The target is a bacterial SnoaL-like domain-containing protein, and the starting design is a helical minibinder of 91 residues that the model cannot seat on it with any certainty. All structures and binding effects here are computed predictions, and experiments might show otherwise.

Target: MTPKTQRDLVAEYFEGFRTSDHPRILATLTDDVEWVIHGHRTTCGKAEFDGEIENPAFTGSPELDVQRTHEDGPVVVTTGEGHGTSVDHGRFQFAFNDLFTFRDGLIARVDSYVVPLP

Starting design: MSKYERFREAKRELDELEREISRMIREVKKEGESIDIEAAERVLDRYASVLDEMAELAEDVPELEQLLPFKKMWGLGFYRELRKILKELQQ

Backbone model:
């Protein structure tokens, strides 16, 4: 059994979102994880993170196409594009960038930048 | 105090209200947890009031007007969910 790498944990994180698998997502995170969704919200700790996974503004699981991944020490950066469904506005697409900061082999902070696309 | 400073302060309060709304939703969904309906109504009413203030401050200020739709997209879901929960508890 091989220990999971930082990239492995990020892959688990994204697959958890694609499948709405909360335990899978939360297992990648530290207990005190911060999630900064720039321009929108900040969550602190797993309980708040879990609440944001199922943000009621959206329905269904997002489609997430991670296109680039870069790693430098305790930091992994992903960029890509995705689709979601807004309760108010229907299906929409977006580009995203997430910066994952690791501590003790788990994700301690996520900085998310989400850009809606026409 | 400038319109930008007032807008930033209002946004900070809105962020705190969203956190509180999210917490109340999590608490009511837990088995064996109840919700303080009066407290929830106060938070929701304050949220609506702050959002109205932000919209008013952003009027005819393009850089602020651009922020509201995106902020609403993320935040109103929690507001509407708690409103829905309260309505269901009254049936």
């Amino acid at each position: 059994m091989t220990p999971k790498t930082q990239r492995d944990l990020v892959a688990e994180y994204f697959e958890g979102f694609r499948t709405s698998d909360h335990p899978r997502i939360l297992a990648t995170l530290t207990d005190d994880v911060e999630w900064v969704i720039h321009g929108h919200r900040t969550t602190c700790g797993k309980a708040e993170f879990d609440g944001e996974i199922e943000n009621p503004a959206f329905t269904g699981s997002p489609e997430l196409d991670v296109q680039r991944t870069h790693e430098d020490g305790p930091v992994v950066v992903t960029t890509g594009e995705g689709h979601g469904t807004s309760v108010d506005h229907g299906r929409f697409q977006f580009a995203f960038n997430d910066l994952f900061t690791f501590r003790d082999g788990l994700i301690a902070r996520v900085d998310s930048y989400v850009v809606p696309l026409p | 105090m400038s319109k930008y400073e007032r807008f930033r302060e209002a946004k900070r309060e809105l962020d705190e209200l969203e956190r509180e709304i999210s917490r109340m939703i999590r608490e009511v969904k837990k088995e064996g947890e109840s919700i303080d309906i009066e407290a929830a109504e106060r938070v929701l009413d304050r949220y609506a009031s702050v959002l109205d203030e932000m919209a008013e401050l952003a009027e005819d200020v393009p850089e602020l007007e651009q922020l509201l739709p995106f902020k609403k997209m993320w935040g109103l879901g929690f507001y509407r969910e708690l409103r829905k929960i309260l309505k269901e508890l009254q049936q």

Each mutant is made from the best design so far, called the parent, and compared with it. Edited residues always belong to the binder.

## Mutant 1

Problem: E18 and R26 in helix 1, and W74 and E81 in helix 3, have no reliable contacts. Would E18D+R26H+W74D+E81H be a gain or a loss for predicted binding?

Solution: A loss, so the parent stays. This mutant also lacks a dependable pose, leaving no contacts to explain the result.

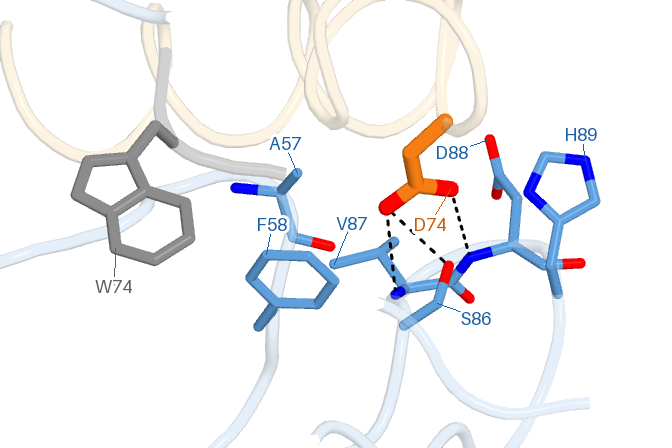
W74D near target F58, S86 and H89, with the old binder laid onto the new pose; the old side chain is gray, the new one orange and target residues blue. Throughout, dashed lines are the polar contacts of just the one model drawn; a bond that most other predictions lack is treated as absent in the text.

## Mutant 2

Problem: K11 in helix 1 and M73 in helix 3 have no settled partners. Assume K11F+M73F were introduced. Is binding predicted to drop?

Solution: No, it is predicted to rise, and both edits are kept. The binder now has a defined pose, with F11 against target G39 and F73 among target F58, S86, H89 and F92. Glycine leaves backbone exposed for a flat ring to cover, and the aromatic cluster plausibly welcomes another ring. Neither edit can take sole credit.

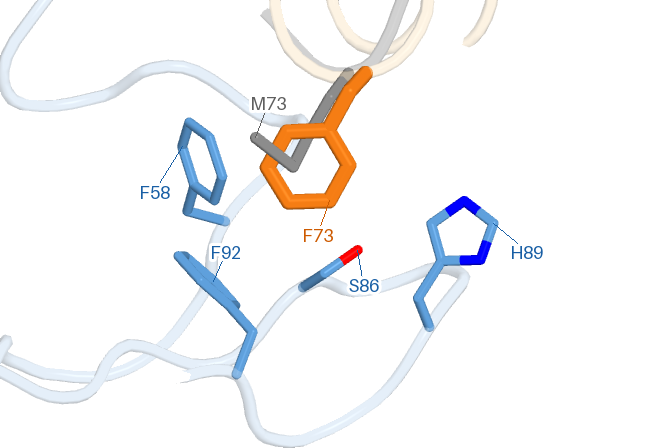
M73F with target F58, S86, H89 and F92.

## Mutant 3

Problem: In helix 3, W74 lies against target I37, H40, F58 and V114, with backbone hydrogen bonds to target R41 and N55. F78 rests on target R41, N55 and P56. True or false: W74F+F78Y makes a weaker predicted binder.

Solution: True, and it is discarded. Y78 gains hydrogen bonds to target E52 and the G51 backbone, but F74 no longer reaches target I37 or V114, and binder E18 loses its salt bridge to target R41. The new polar contacts probably cannot repay the lost burial and charge pairing.

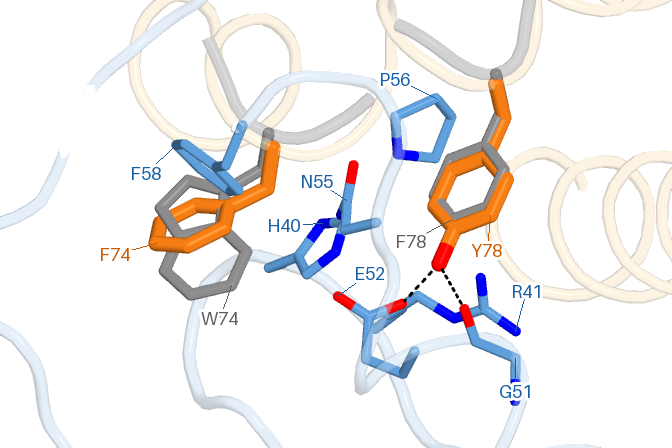
W74F+F78Y with target H40, G51, E52, N55 and F58.

## Mutant 4

Problem: In helix 1, D15 touches target R41 and R26 touches target A47. Evaluate how D15N+R26V affects the binder compared with the parent.

Solution: It probably underperforms by a wide margin and is dropped. The pose becomes uncertain. Valine is short and a poor helix former, and asparagine gives up a charge near an arginine, but either explanation is tentative.

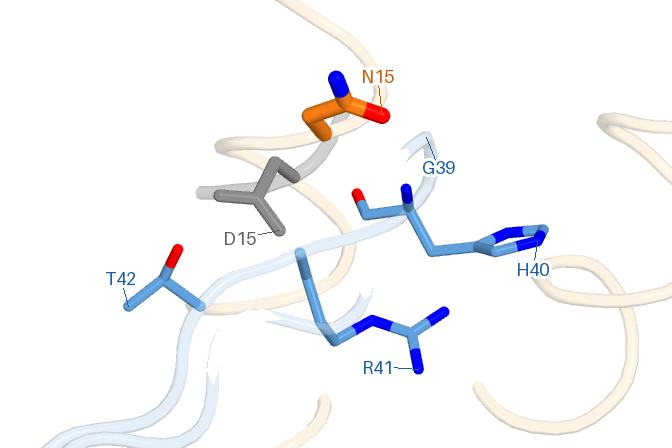
D15N with target G39, H40, R41 and T42.

## Mutant 5

Problem: F73 sits in the target's aromatic cluster, while W74 spans target I37, H40, F58 and V114. Would F73L+W74Y be a gain or a loss for predicted binding?

Solution: A loss, and the parent remains. No trustworthy pose survives. Both side chains shrink, which may leave these neighbouring hydrophobic sites underfilled.

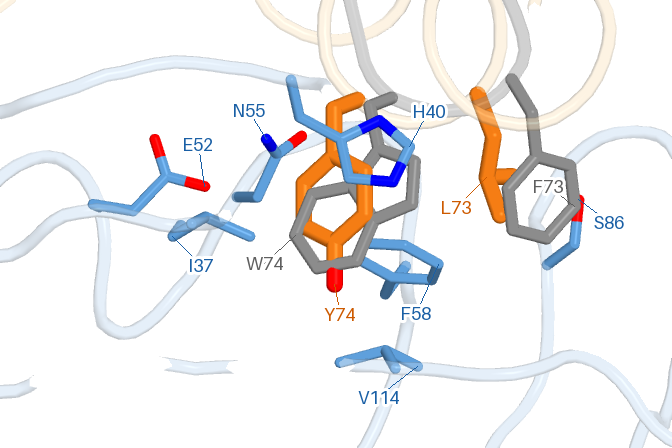
F73L+W74Y with target I37, H40, F58, S86 and V114.

## Mutant 6

Problem: R26 meets target A47, and F78 covers target R41, N55 and P56. Assume R26A+F78M were introduced. Is binding predicted to drop?

Solution: Yes, sharply, so neither edit is kept. The model can no longer place the binder reliably. Alanine has little reach, and flexible methionine may cover the target's loop less well than a rigid ring.

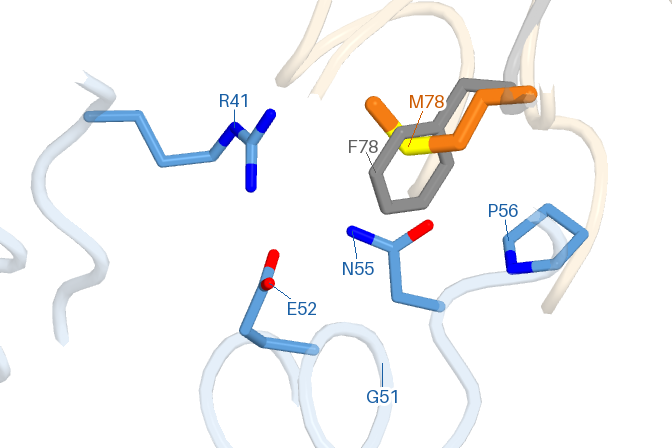
F78M laid onto the parent's pose, with target R41, N55 and P56.

## Mutant 7

Problem: Along helix 1, F11 covers target G39, D15 touches target R41, E16 has no lasting partner, and E18 forms a salt bridge with target R41. True or false: F11H+D15Q+E16D+E18D makes a weaker predicted binder.

Solution: False, it is predicted to bind more strongly and becomes the parent. Q15 hydrogen-bonds to the target H40 backbone, and D18 keeps the bridge while nestling against target R41. H11 only grazes target G39, and D16 stays free. Elsewhere, binder F70 and K72 gain backbone hydrogen bonds to the target while K71 and W74 each lose one. Glutamine's longer reach may help, but no edit is isolated.

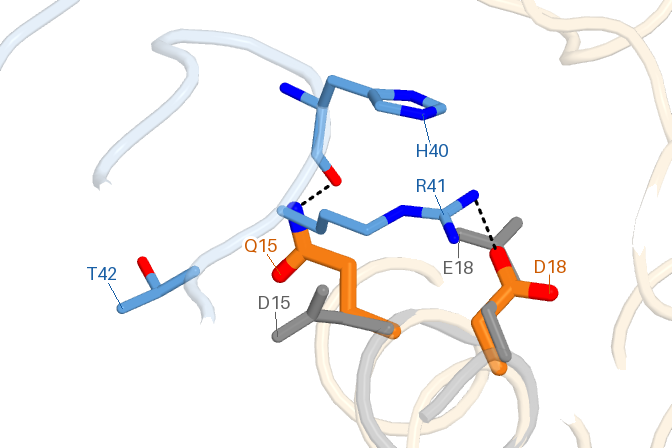
D15Q+E18D with target H40, R41 and T42.

## Mutant 8

Problem: In helix 1, R19 forms a salt bridge with target E48 and a hydrogen bond to the target T42 backbone, while R26 lies along target A47 and E48. In helix 3, R80 pairs with target D88 and E81 touches target P56. Evaluate R19Y+R26K+R80L+E81D against the parent.

Solution: It probably falls far short and is set aside. Its placement is unreliable, plausibly because tyrosine and leucine cannot replace two salt bridges to the target's acids.

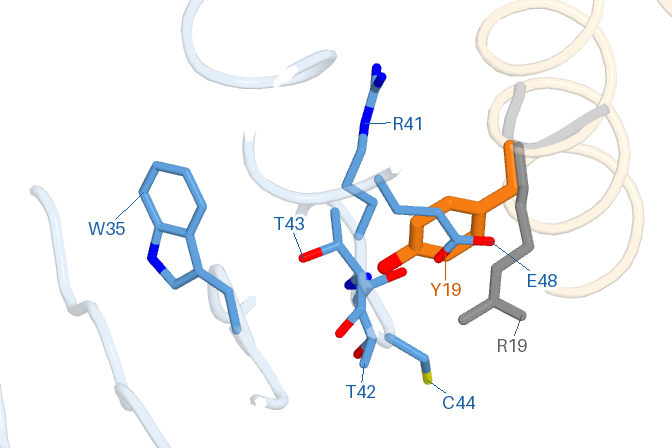
R19Y laid onto the parent's pose, with target R41, T42 and E48.

## Mutant 9

Problem: D18 pairs with target R41, and K72 in helix 3 has backbone hydrogen bonds with target G39 and H89. F73 contacts target F58, H89, F92 and P116, and F78 covers target R41, N55 and P56. Would D18L+K72L+F73A+F78M be a gain or a loss for predicted binding?

Solution: A large loss, and the parent stands. No clear pose emerges. Two rings and a salt bridge go at once, and alanine probably leaves a gap in the aromatic cluster.

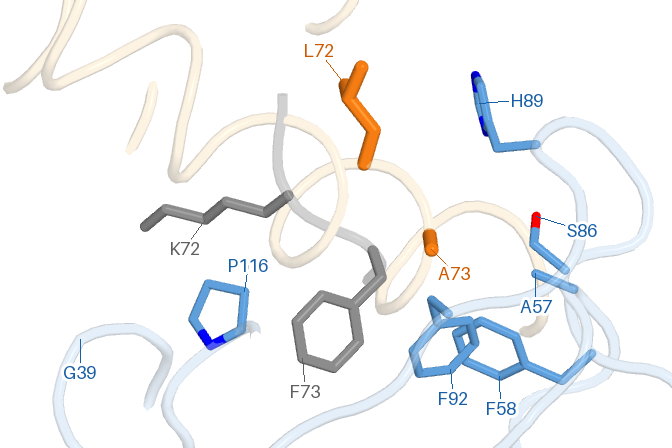
K72L+F73A with target G39, F58, H89, F92 and P116.

## Mutant 10

Problem: Q15 bonds to the target H40 backbone, R26 lies along target A47 and E48, F70 in helix 3 has a backbone hydrogen bond with target H89, and F78 covers target R41, N55 and P56. Assume Q15E+R26I+F70L+F78W were introduced. Is binding predicted to drop?

Solution: Yes, and the mutant is rejected. E15 touches target H40 and R41 but cannot donate glutamine's hydrogen bond. I26 shifts to target G51, L70 merely brushes target H89, and W78 bonds to target E52. Binder D18 loses its bridge, F73 and W74 each lose a hydrogen bond, and R19 nears the like-charged target R41. These scattered costs probably outweigh the new contacts.

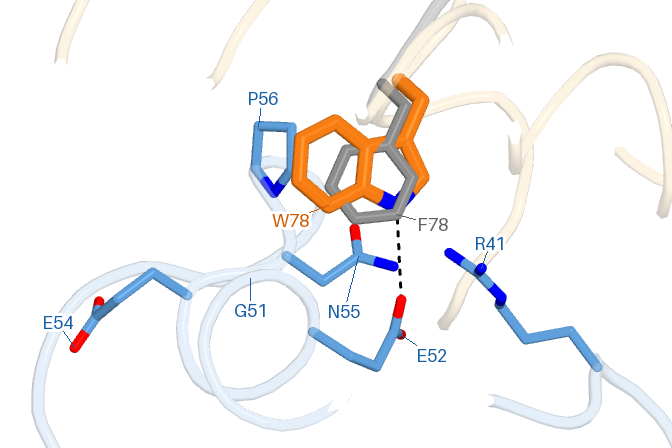
F78W with target G51, E52, N55 and P56.

## Mutant 11

Problem: F70 has its backbone hydrogen bond with target H89, and E81 rests on target P56. True or false: F70W+E81W makes a weaker predicted binder.

Solution: True, much weaker, so the parent stays. The pose is in doubt. Two bulky rings may crowd the interface, though the contacts do not establish this.

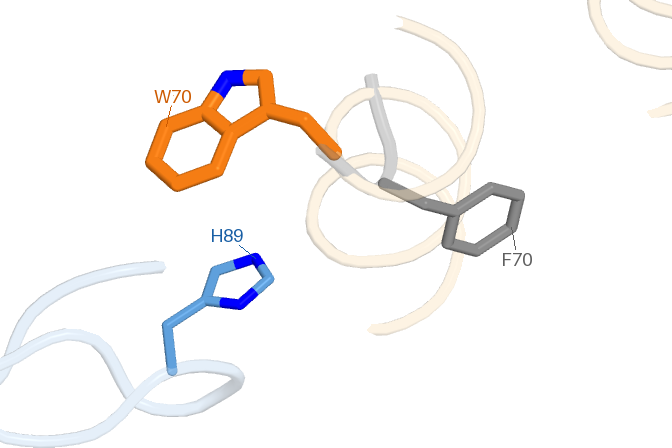
F70W laid onto the parent's pose, with target H89.

## Mutant 12

Problem: R19 and R80 pair with target E48 and D88, K72 bonds to target G39 and H89, and F78 covers target R41, N55 and P56. Evaluate R19N+K72H+F78H+R80H against the parent.

Solution: It probably does far worse and is not kept. The binder has no settled position. Asparagine and histidine are shorter than arginine and largely uncharged, so both salt bridges are likely lost, while position 78 becomes more polar.

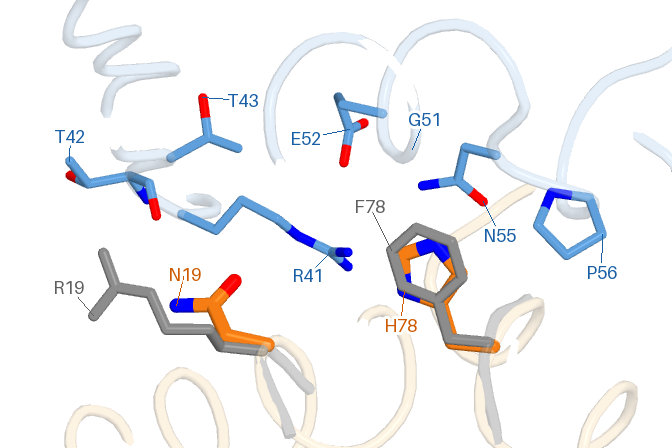
R19N+F78H laid onto the parent's pose, with target R41, T42, N55 and P56.

## Mutant 13

Problem: R19 engages target T42 and E48, and F78 lies on target R41, N55 and P56. Would R19K+F78W be a gain or a loss for predicted binding?

Solution: A loss, leaving the parent in place. W78 keeps those partners and adds target G51, but K19 holds no lasting contact. Charge alone seems insufficient at 19, where arginine's forked tip may serve two partners, although tryptophan could share the blame.

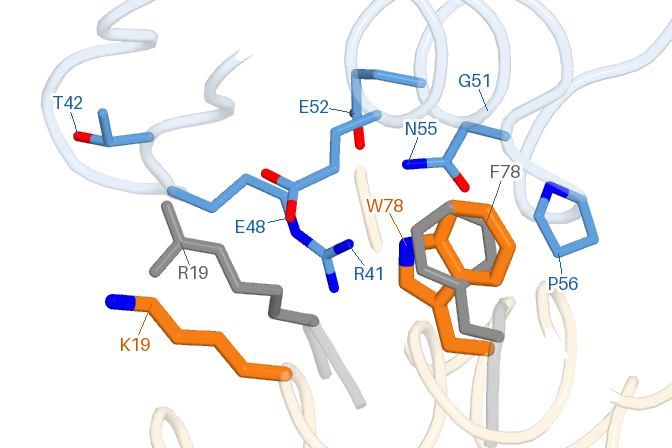
R19K+F78W with target T42, E48, G51, N55 and P56.

## Mutant 14

Problem: In helix 1, S22 skims target G51, and R26 lies along target A47 and E48. Assume S22A+R26H were introduced. Is binding predicted to drop?

Solution: Yes, so both edits are discarded. A22 only brushes target R41. H26 keeps target A47 and hydrogen-bonds to target D50, but leaves E48. A long, positive side chain may suit this acidic helix better.

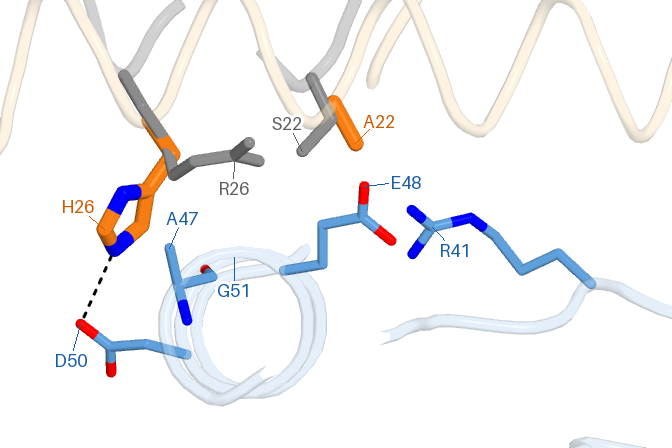
S22A+R26H with target R41, A47, E48, D50 and G51.

## Mutant 15

Problem: H11 makes only glancing contact with target G39, and P69 in helix 3 has no steady partner. True or false: H11F+P69N makes a weaker predicted binder.

Solution: False, it is predicted to be much stronger and becomes the parent. F11 covers target G39 again, while N69 stays free. Binder F70 now lies against target G39 and P116, and Q15 against target R41, although D18's salt bridge and backbone hydrogen bonds from F70 and K72 disappear. The restored ring may improve packing, and removing proline may let helix 3 settle, but the two effects cannot be separated.

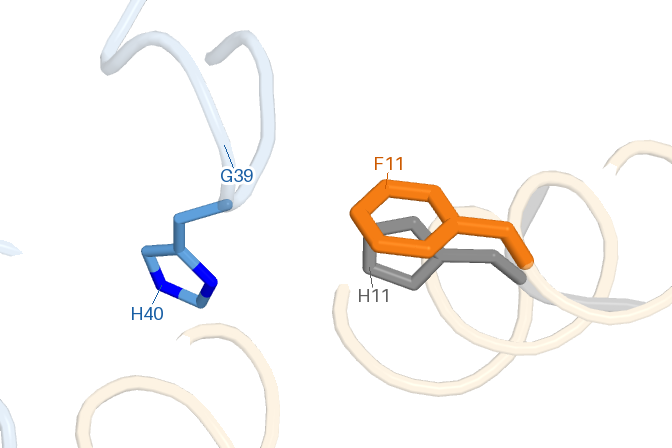
H11F with target G39 and H40.

## Mutant 16

Problem: D18 touches target R41, and F78 now rests on target E52, N55 and P56. Evaluate D18S+F78P against the parent.

Solution: It probably underperforms badly and is dropped. The pose becomes unreliable. Proline removes the ring and likely distorts helix 3, while serine gives up a charge beside the target's arginine.

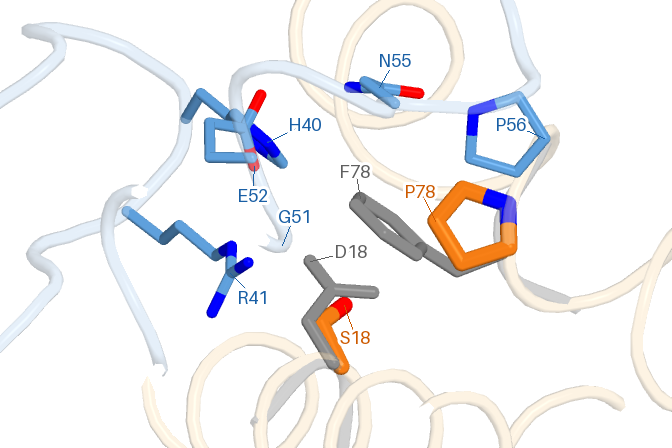
D18S+F78P laid onto the parent's pose, with target R41, E52, N55 and P56.

## Mutant 17

Problem: F70 lies against target G39 and P116, F73 fills the aromatic cluster, F78 covers target E52, N55 and P56, and R80 pairs with target D88. Would F70M+F73V+F78Y+R80Q be a gain or a loss for predicted binding?

Solution: A large loss, so the parent stays. The model finds no convincing pose, probably because two packing rings and a salt bridge are removed together.

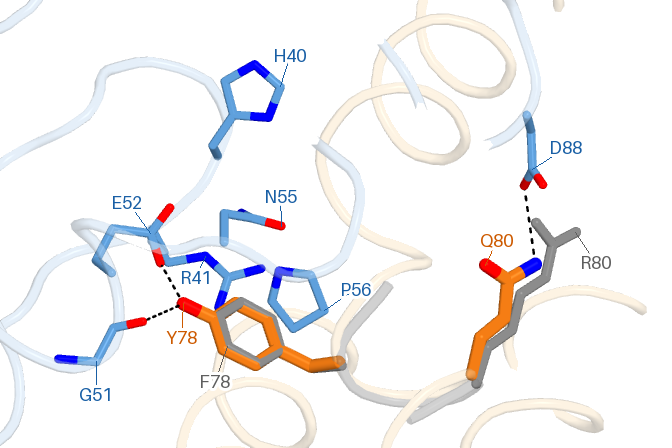
F78Y+R80Q with target E52, N55, P56 and D88.

## What the predictions favor

The best design is mutant 15, which carries K11F+D15Q+E16D+E18D+P69N+M73F relative to the start. It is predicted to bind far better, with a confidently modelled interface.

Final design: MSKYERFREAFRELQDLDREISRMIREVKKEGESIDIEAAERVLDRYASVLDEMAELAEDVPELEQLLNFKKFWGLGFYRELRKILKELQQ

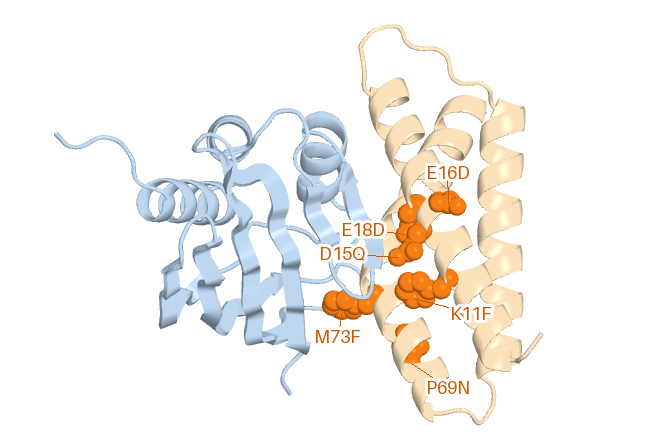
The final complex, with the target pale blue, the binder pale orange and side chains that differ from the start as orange spheres.

The predictions favor an aromatic core on helix 3: F73 in the cluster of target F58, H89 and F92, W74 reaching target I37 and V114, and F78 over target N55 and P56. Binder F11 and F70 cover target G39.

Around that core they favor polar side chains with enough reach. Q15 and K71 hydrogen-bond to target H40, R19 and R80 pair with target E48 and D88, and R26 lies along target A47 and E48. Binder D18 rests on target R41, and E81 on target P56. Asparagine at 69 accompanies the best result without a steady contact of its own.

They disfavor shrinking the rings at 73 and 74, replacing F78, or giving up the arginines at 19, 26 and 80, even where a new hydrogen bond appears. Since every mutant combines edits, these preferences are inferred from patterns, and none is proven for a single position.